Reshaping a nanobody against a bacterial NADAR domain

The target is a NADAR domain-containing protein from bacteria.

Target sequence: MKALGRQVHGFDAKVWDEIKFGVVLNATYLKFSQNAPFRDFLLQTGSKILVEASPVDKIWGIGLATSDENAQNPTKWRGQNLLGFALMRARDEIVKVYKNVHLLDAKELNLDHL

Starting nanobody, numbered sequentially along the chain: EVQLLESGGGLVQPGGSLRLSCAASGRTSGVGLIGWFRQAPGKGREFVATIDLYSDSTYYGDSVKGRFTISRDNSKNTAYLQMNSLRAEDTAVYYCAARLALGNIIAIGGPFDYWGQGTQVTVSS

Every structure and binding outcome here comes from prediction, and nothing has been measured.

The first step combines G30Q in CDR1 with I106S in CDR3, and the result is expected to be a weaker binder. In the parent sequence, Gly30 only grazes the target's Phe41 and Gln44, while Ile106 packs against target Val51 and shares a backbone hydrogen bond with it. The variant has no reliable pose. Losing hydrophobic contact with Val51 is a plausible cause, but the substitutions cannot be separated.

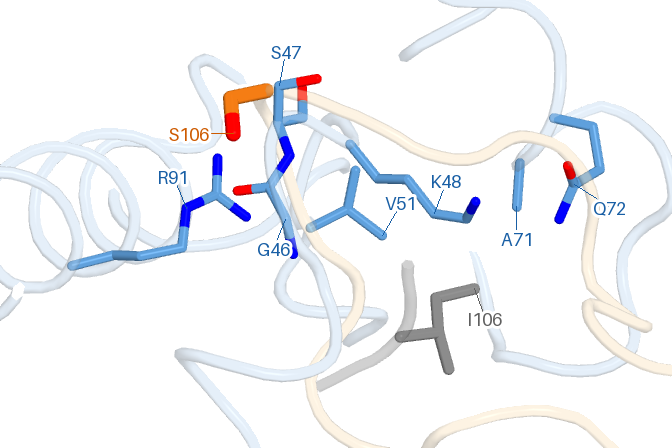
I106S laid onto the parent's pose near target Lys48, Val51 and Gln72, with the old side chain gray, the new one orange and target residues blue. These views use one predicted model apiece and draw its polar contacts as dashes; only those that persist from model to model count as bonds in the text.

S29D, in CDR1, leaves the prediction about level. Neither serine nor aspartate keeps steady contact with the target, so the added charge probably has little to act on. The parent sequence stays.

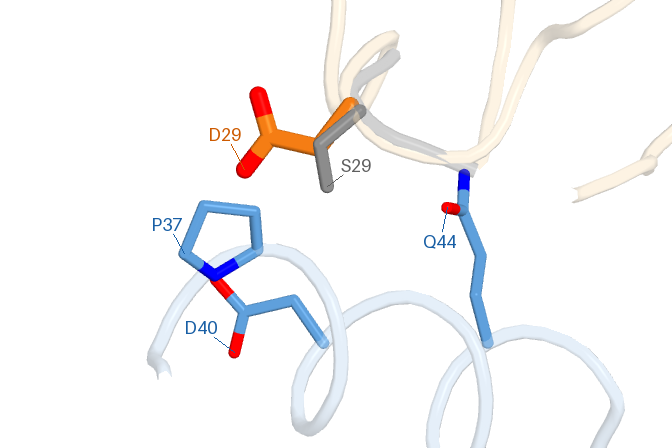
S29D with target Pro37, Asp40 and Gln44.

With L102P in CDR3, the modelled interface deteriorates. Leu102 nestles against the target's aromatic Phe32, Phe38 and Phe41, whereas the proline variant cannot be placed with confidence. Proline has less reach and restricts the backbone, and either could spoil the fit.

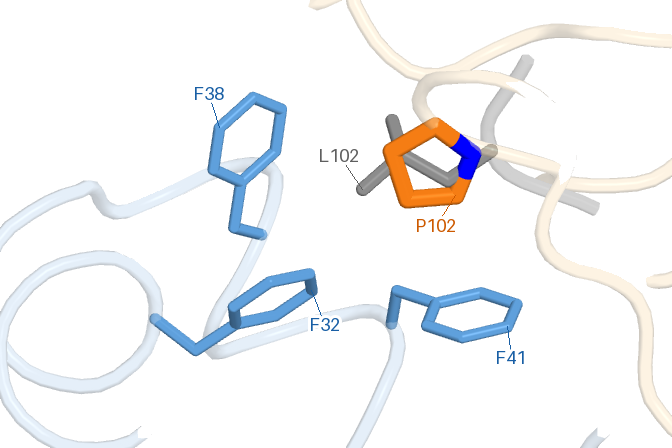
L102P with target Phe32, Phe38 and Phe41.

R99H, near the start of CDR3, comes out behind in the prediction. Arg99 makes only glancing contact with target Gln72, yet with histidine there is no dependable pose. So light a contact does not explain the result.

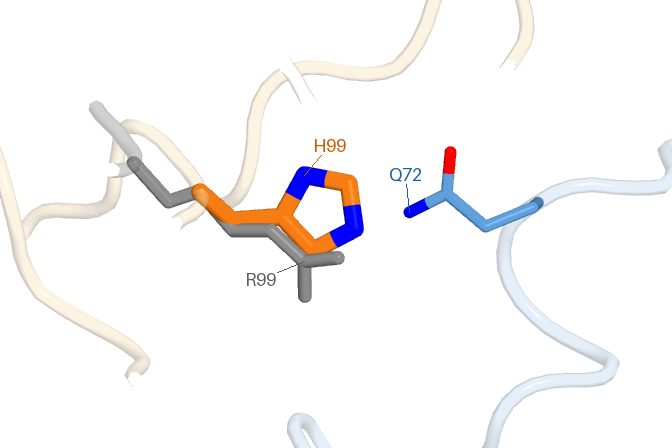
R99H with target Gln72.

L100I makes no real difference to the modelled interface and is not kept. Leu100 rests on the target's helical Gln44 and Thr45, and isoleucine rests on Phe41 and Gln44. A similarly sized hydrophobic side chain appears to serve equally well.

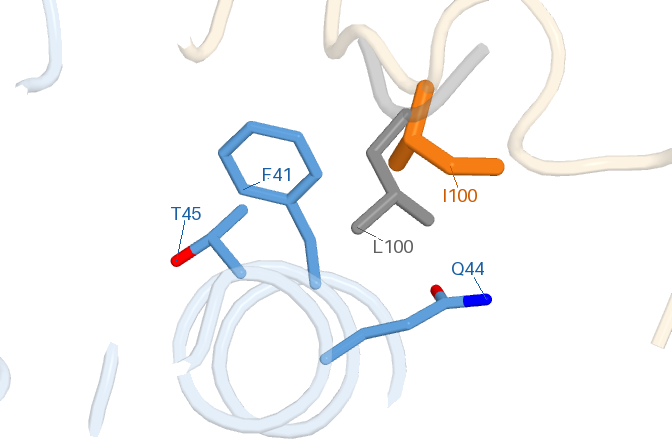
L100I with target Phe41, Gln44 and Thr45.

The I108S variant is expected to be a weaker binder. Ile108 in CDR3 forms a backbone hydrogen bond with target Ile49 and packs against Ile49, Val51, Gln72 and Trp77. With serine, no convincing pose emerges. Serine could still offer the backbone bond, which suggests that the lost nonpolar bulk matters.

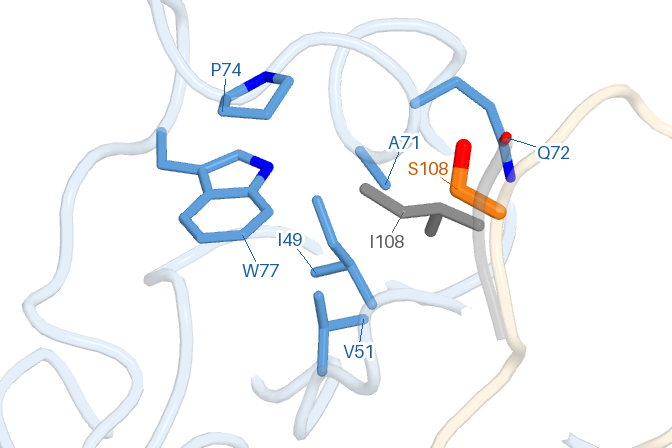
I108S laid onto the parent's pose, with target Ile49, Val51, Gln72 and Trp77.

The modelled interface also deteriorates with I105N. Ile105 sits against target Phe41 and Leu87, and the asparagine variant has no trustworthy placement. These greasy side chains offer an amide no hydrogen bond partners, so burying it here is probably costly.

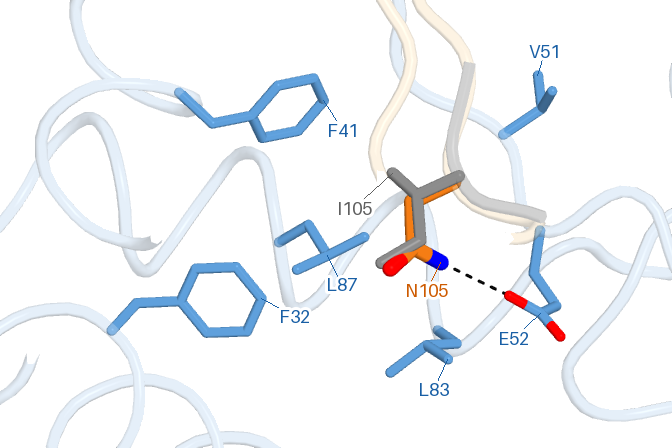
I105N with target Phe41, Leu87 and their neighbours.

L102I finishes roughly even in the prediction, and leucine stays. Isoleucine retains target Phe38 and Phe41 but gives up Phe32. Taken with the proline result, this suggests the site accepts some change in shape if the residue stays large and hydrophobic and leaves the backbone free.

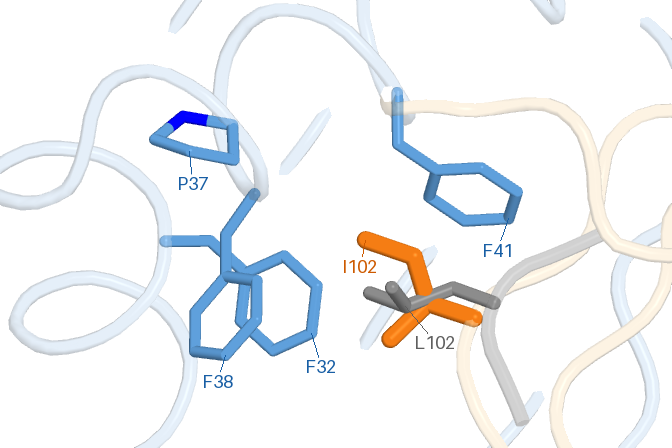
L102I with target Phe32, Phe38 and Phe41.

After R27K in CDR1, predicted binding is essentially unchanged. Arg27 leans on target Gln44, while lysine hydrogen bonds to it through the backbone. Either long, positive residue seems acceptable, and the parent sequence keeps arginine.

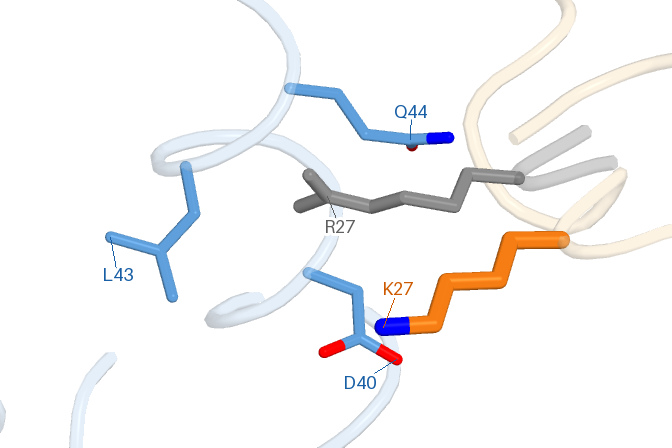
R27K with target Asp40, Leu43 and Gln44.

Together, R99S and L100Y come out behind in the prediction. The parent's Arg99 brushes target Gln72 and its Leu100 lies on Gln44 and Thr45, but the variant's pose is unresolved. Tyrosine may be too bulky for that helix face, or serine may leave a gap; this step cannot say which.

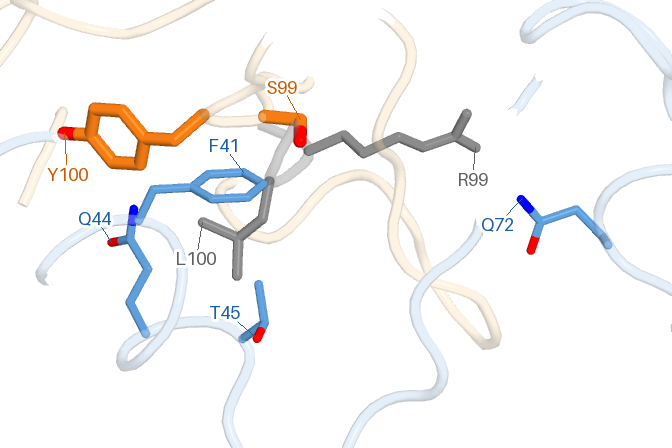
R99S and L100Y with target Phe41, Gln44, Thr45 and Gln72.

I106Q is expected to give a weaker binder. Ile106 meets target Val51 with both backbone and side chain, and glutamine yields no reliable pose. This time the position changes alone, supporting the idea that it needs a hydrophobic residue suited to strand pairing.

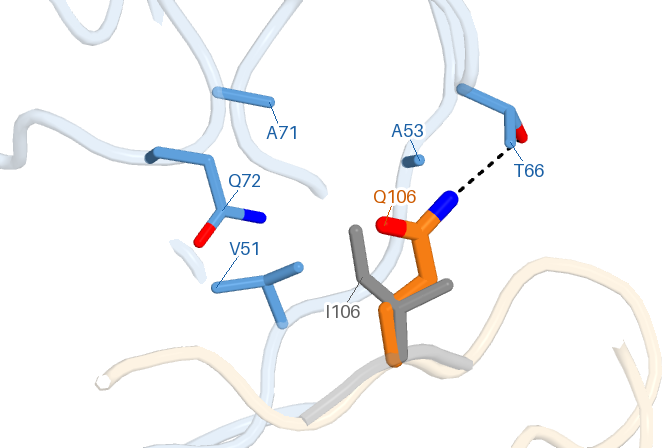
I106Q with target Val51, Ala53, Thr66 and Gln72.

When A101L is introduced in CDR3, the modelled interface deteriorates. Ala101 just reaches target Phe41, and the leucine variant cannot be confidently positioned. The larger side chain may crowd the target or its own loop, though the contacts do not show this.

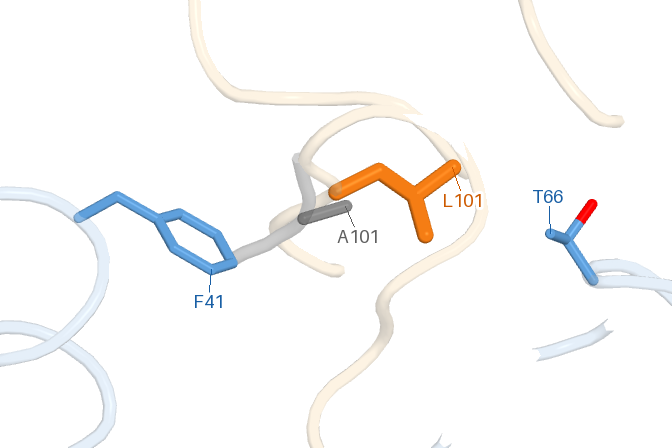
A101L with target Phe41 and Thr66.

G30F is expected to make a stronger binder and becomes the parent sequence. Where glycine skimmed target Phe41 and Gln44, phenylalanine packs against Asp40 and Phe41, probably covering helix surface that was left open. Elsewhere, the nanobody's Arg99 gains a hydrogen bond to target Gln72, its Ile108 loses contact with Trp77, and its Asp113 exchanges a salt bridge to Lys48 for simple packing.

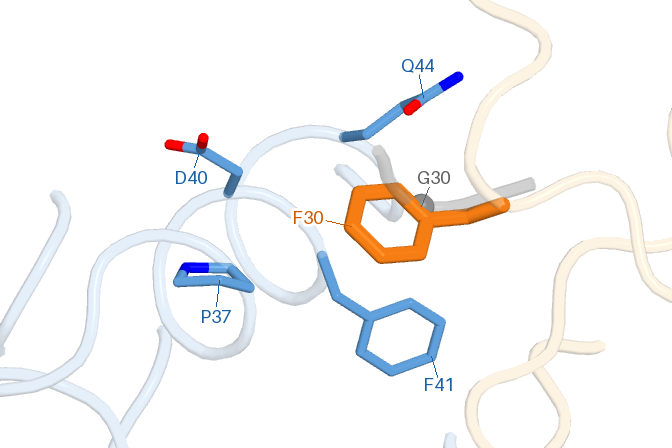
G30F with target Pro37, Asp40, Phe41 and Gln44.

On this new background, R27Y comes out behind in the prediction. Arg27 now both packs on target Gln44 and hydrogen bonds to it through the backbone. Tyrosine instead packs and hydrogen bonds with Asp40, and the nanobody's Asp113 regains its salt bridge to target Lys48. Since lysine held on to Gln44 and was tolerated, losing that contact or the positive charge may be the cost.

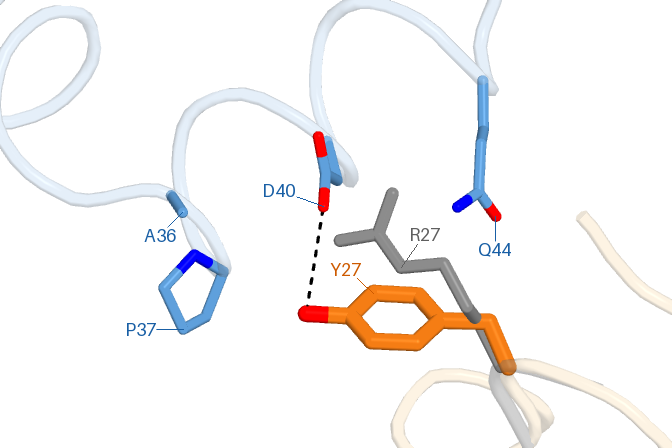
R27Y with target Pro37, Asp40 and Gln44, the old binder laid onto the new pose.

Pairing L102H with G109Y in CDR3 gives what is expected to be a weaker binder. His102 keeps target Phe38 and Phe41 but loses Phe32, while Tyr109 packs against Lys48, which glycine only skirted. The nanobody's Tyr59 and Ile105 also pick up target Glu69 and Glu52, respectively. Isoleucine at 102 lost Phe32 harmlessly, so histidine's polarity or tyrosine's bulk is a likelier cause, though neither is isolated.

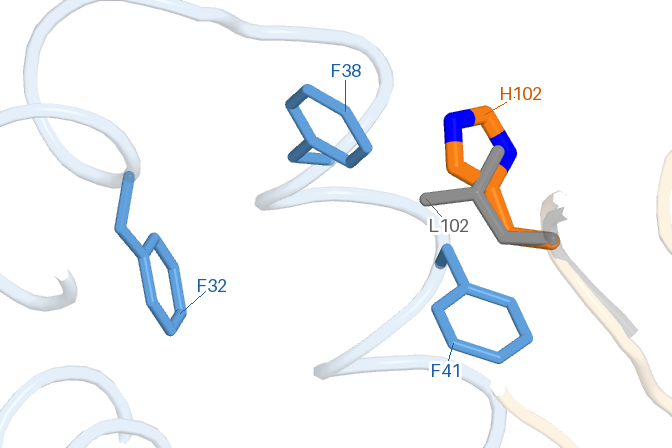
L102H with target Phe32, Phe38 and Phe41.

With Y59F in CDR2 and R99L in CDR3, the modelled interface improves, and both are carried forward. Phe59 packs against target Ser67 and Glu69, where tyrosine had only a faint contact with Glu69. Leu99 replaces arginine's hydrogen bond to target Gln72 with packing, and the nanobody's Phe112 gains both packing and a backbone hydrogen bond there. A snugger nonpolar fit may be responsible, but neither substitution can take the credit alone.

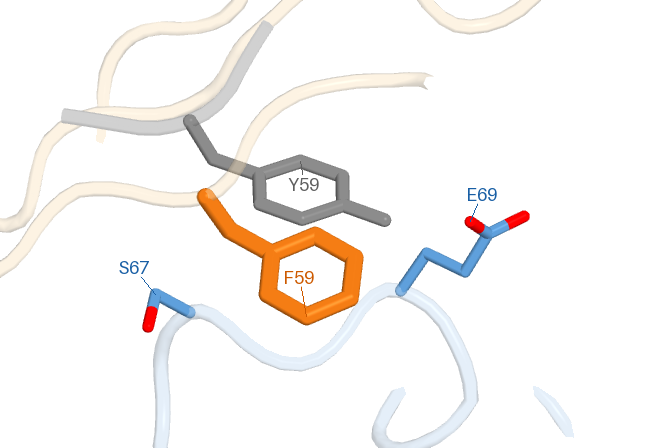
Y59F with target Ser67 and Glu69.

L33V, in CDR1, leaves predicted binding about where it was. Leu33 packs against target Thr66, which the shorter valine hardly reaches, so this contact probably contributes little. Leucine is retained.

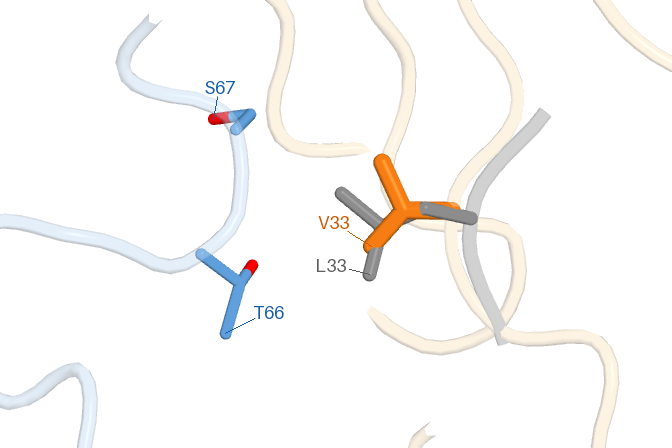
L33V with target Thr66 and Ser67.

F112W comes out ahead in the prediction and joins the parent sequence. Like phenylalanine, tryptophan at this CDR3 position packs on target Gln72 and hydrogen bonds to it through the backbone. The nanobody's nearby Tyr114 gains a hydrogen bond to target Lys48. The larger ring may settle this end of the loop, although its own contacts do not explain the gain.

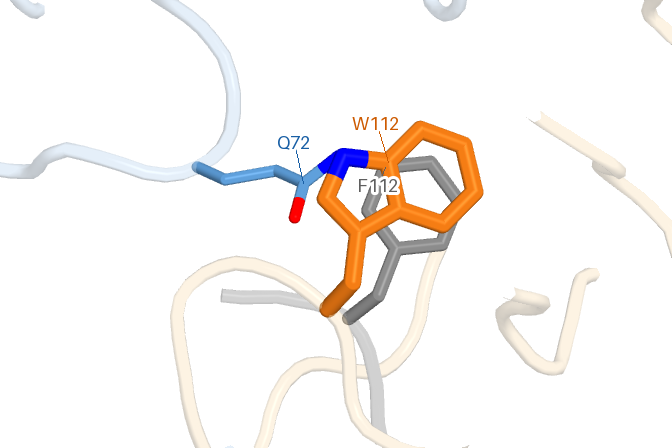
F112W with target Gln72.

Trimming Ile108 with I108V makes the modelled interface deteriorate. Valine keeps the backbone bond to target Ile49 and the packing on Val51 and Gln72, and adds packing on Ile49. The nanobody's Ile106 gains target Ala53, and its Asp113 recovers the Lys48 salt bridge. However, Trp112 and Tyr114 lose their hydrogen bonds to target Gln72 and Lys48, respectively. As with serine, a smaller side chain may support the loop less well.

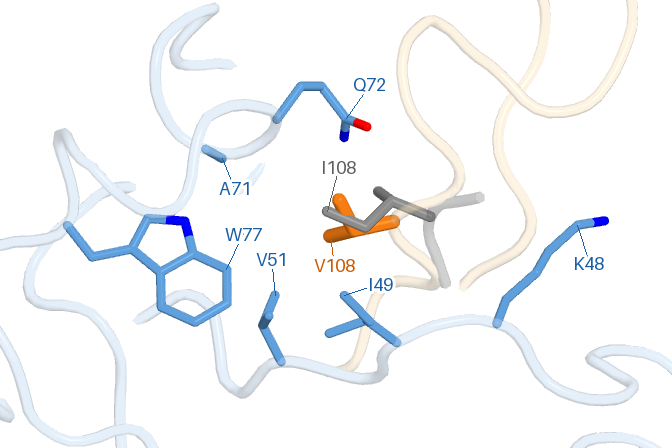
I108V with target Lys48, Ile49, Val51 and Gln72.

The best design carries G30F, Y59F, R99L and F112W. It is expected to be a far stronger binder than the starting nanobody, although its modelled interface is only moderately confident.

Final sequence: EVQLLESGGGLVQPGGSLRLSCAASGRTSFVGLIGWFRQAPGKGREFVATIDLYSDSTFYGDSVKGRFTISRDNSKNTAYLQMNSLRAEDTAVYYCAALLALGNIIAIGGPWDYWGQGTQVTVSS

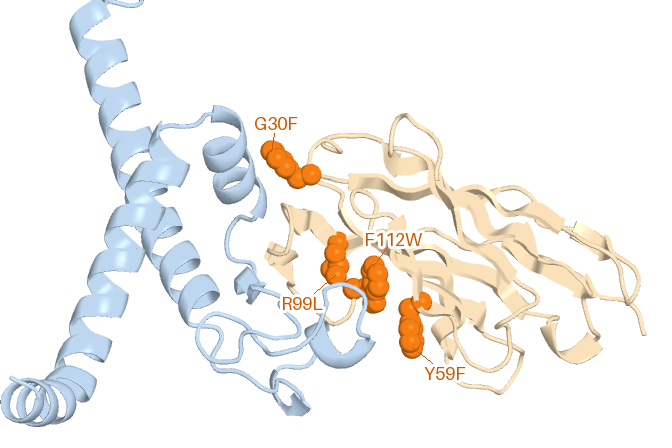
The final complex, with the target pale blue, the nanobody pale orange and the side chains that differ from the start as orange spheres.

Against this target, the predictions favor a hydrophobic CDR3 that pairs with an exposed strand. The backbones of nanobody Asn104, Ile106 and Ile108 hydrogen bond to target Ala53, Val51 and Ile49, respectively, and isoleucine is the best side chain tried at both 106 and 108. The target's patch of Phe32, Phe38, Phe41 and Leu87 is best met by leucine or isoleucine at nanobody position 102 and isoleucine at 105.

Along the target helix spanning Pro37 to Thr45, the predictions favor a nanobody with phenylalanine at 30, leucine or isoleucine at 100, a small alanine at 101 and arginine or lysine at 27. Target Gln72 is well served by the nanobody's Trp112 and Leu99, while Tyr114 hydrogen bonds to target Lys48. Leu99 is supported only jointly with Phe59, whose packing is not among the final model's main contacts.

The substitutions to avoid, by these predictions, are polar residues at nanobody positions 105, 106 and 108, even a modest shortening at 108, proline at 102, leucine at 101, histidine at 99 and tyrosine at 27. The salt bridge from nanobody Asp113 to target Lys48 seems a poor thing to chase, since it disappears in an improved model and returns in poorer ones.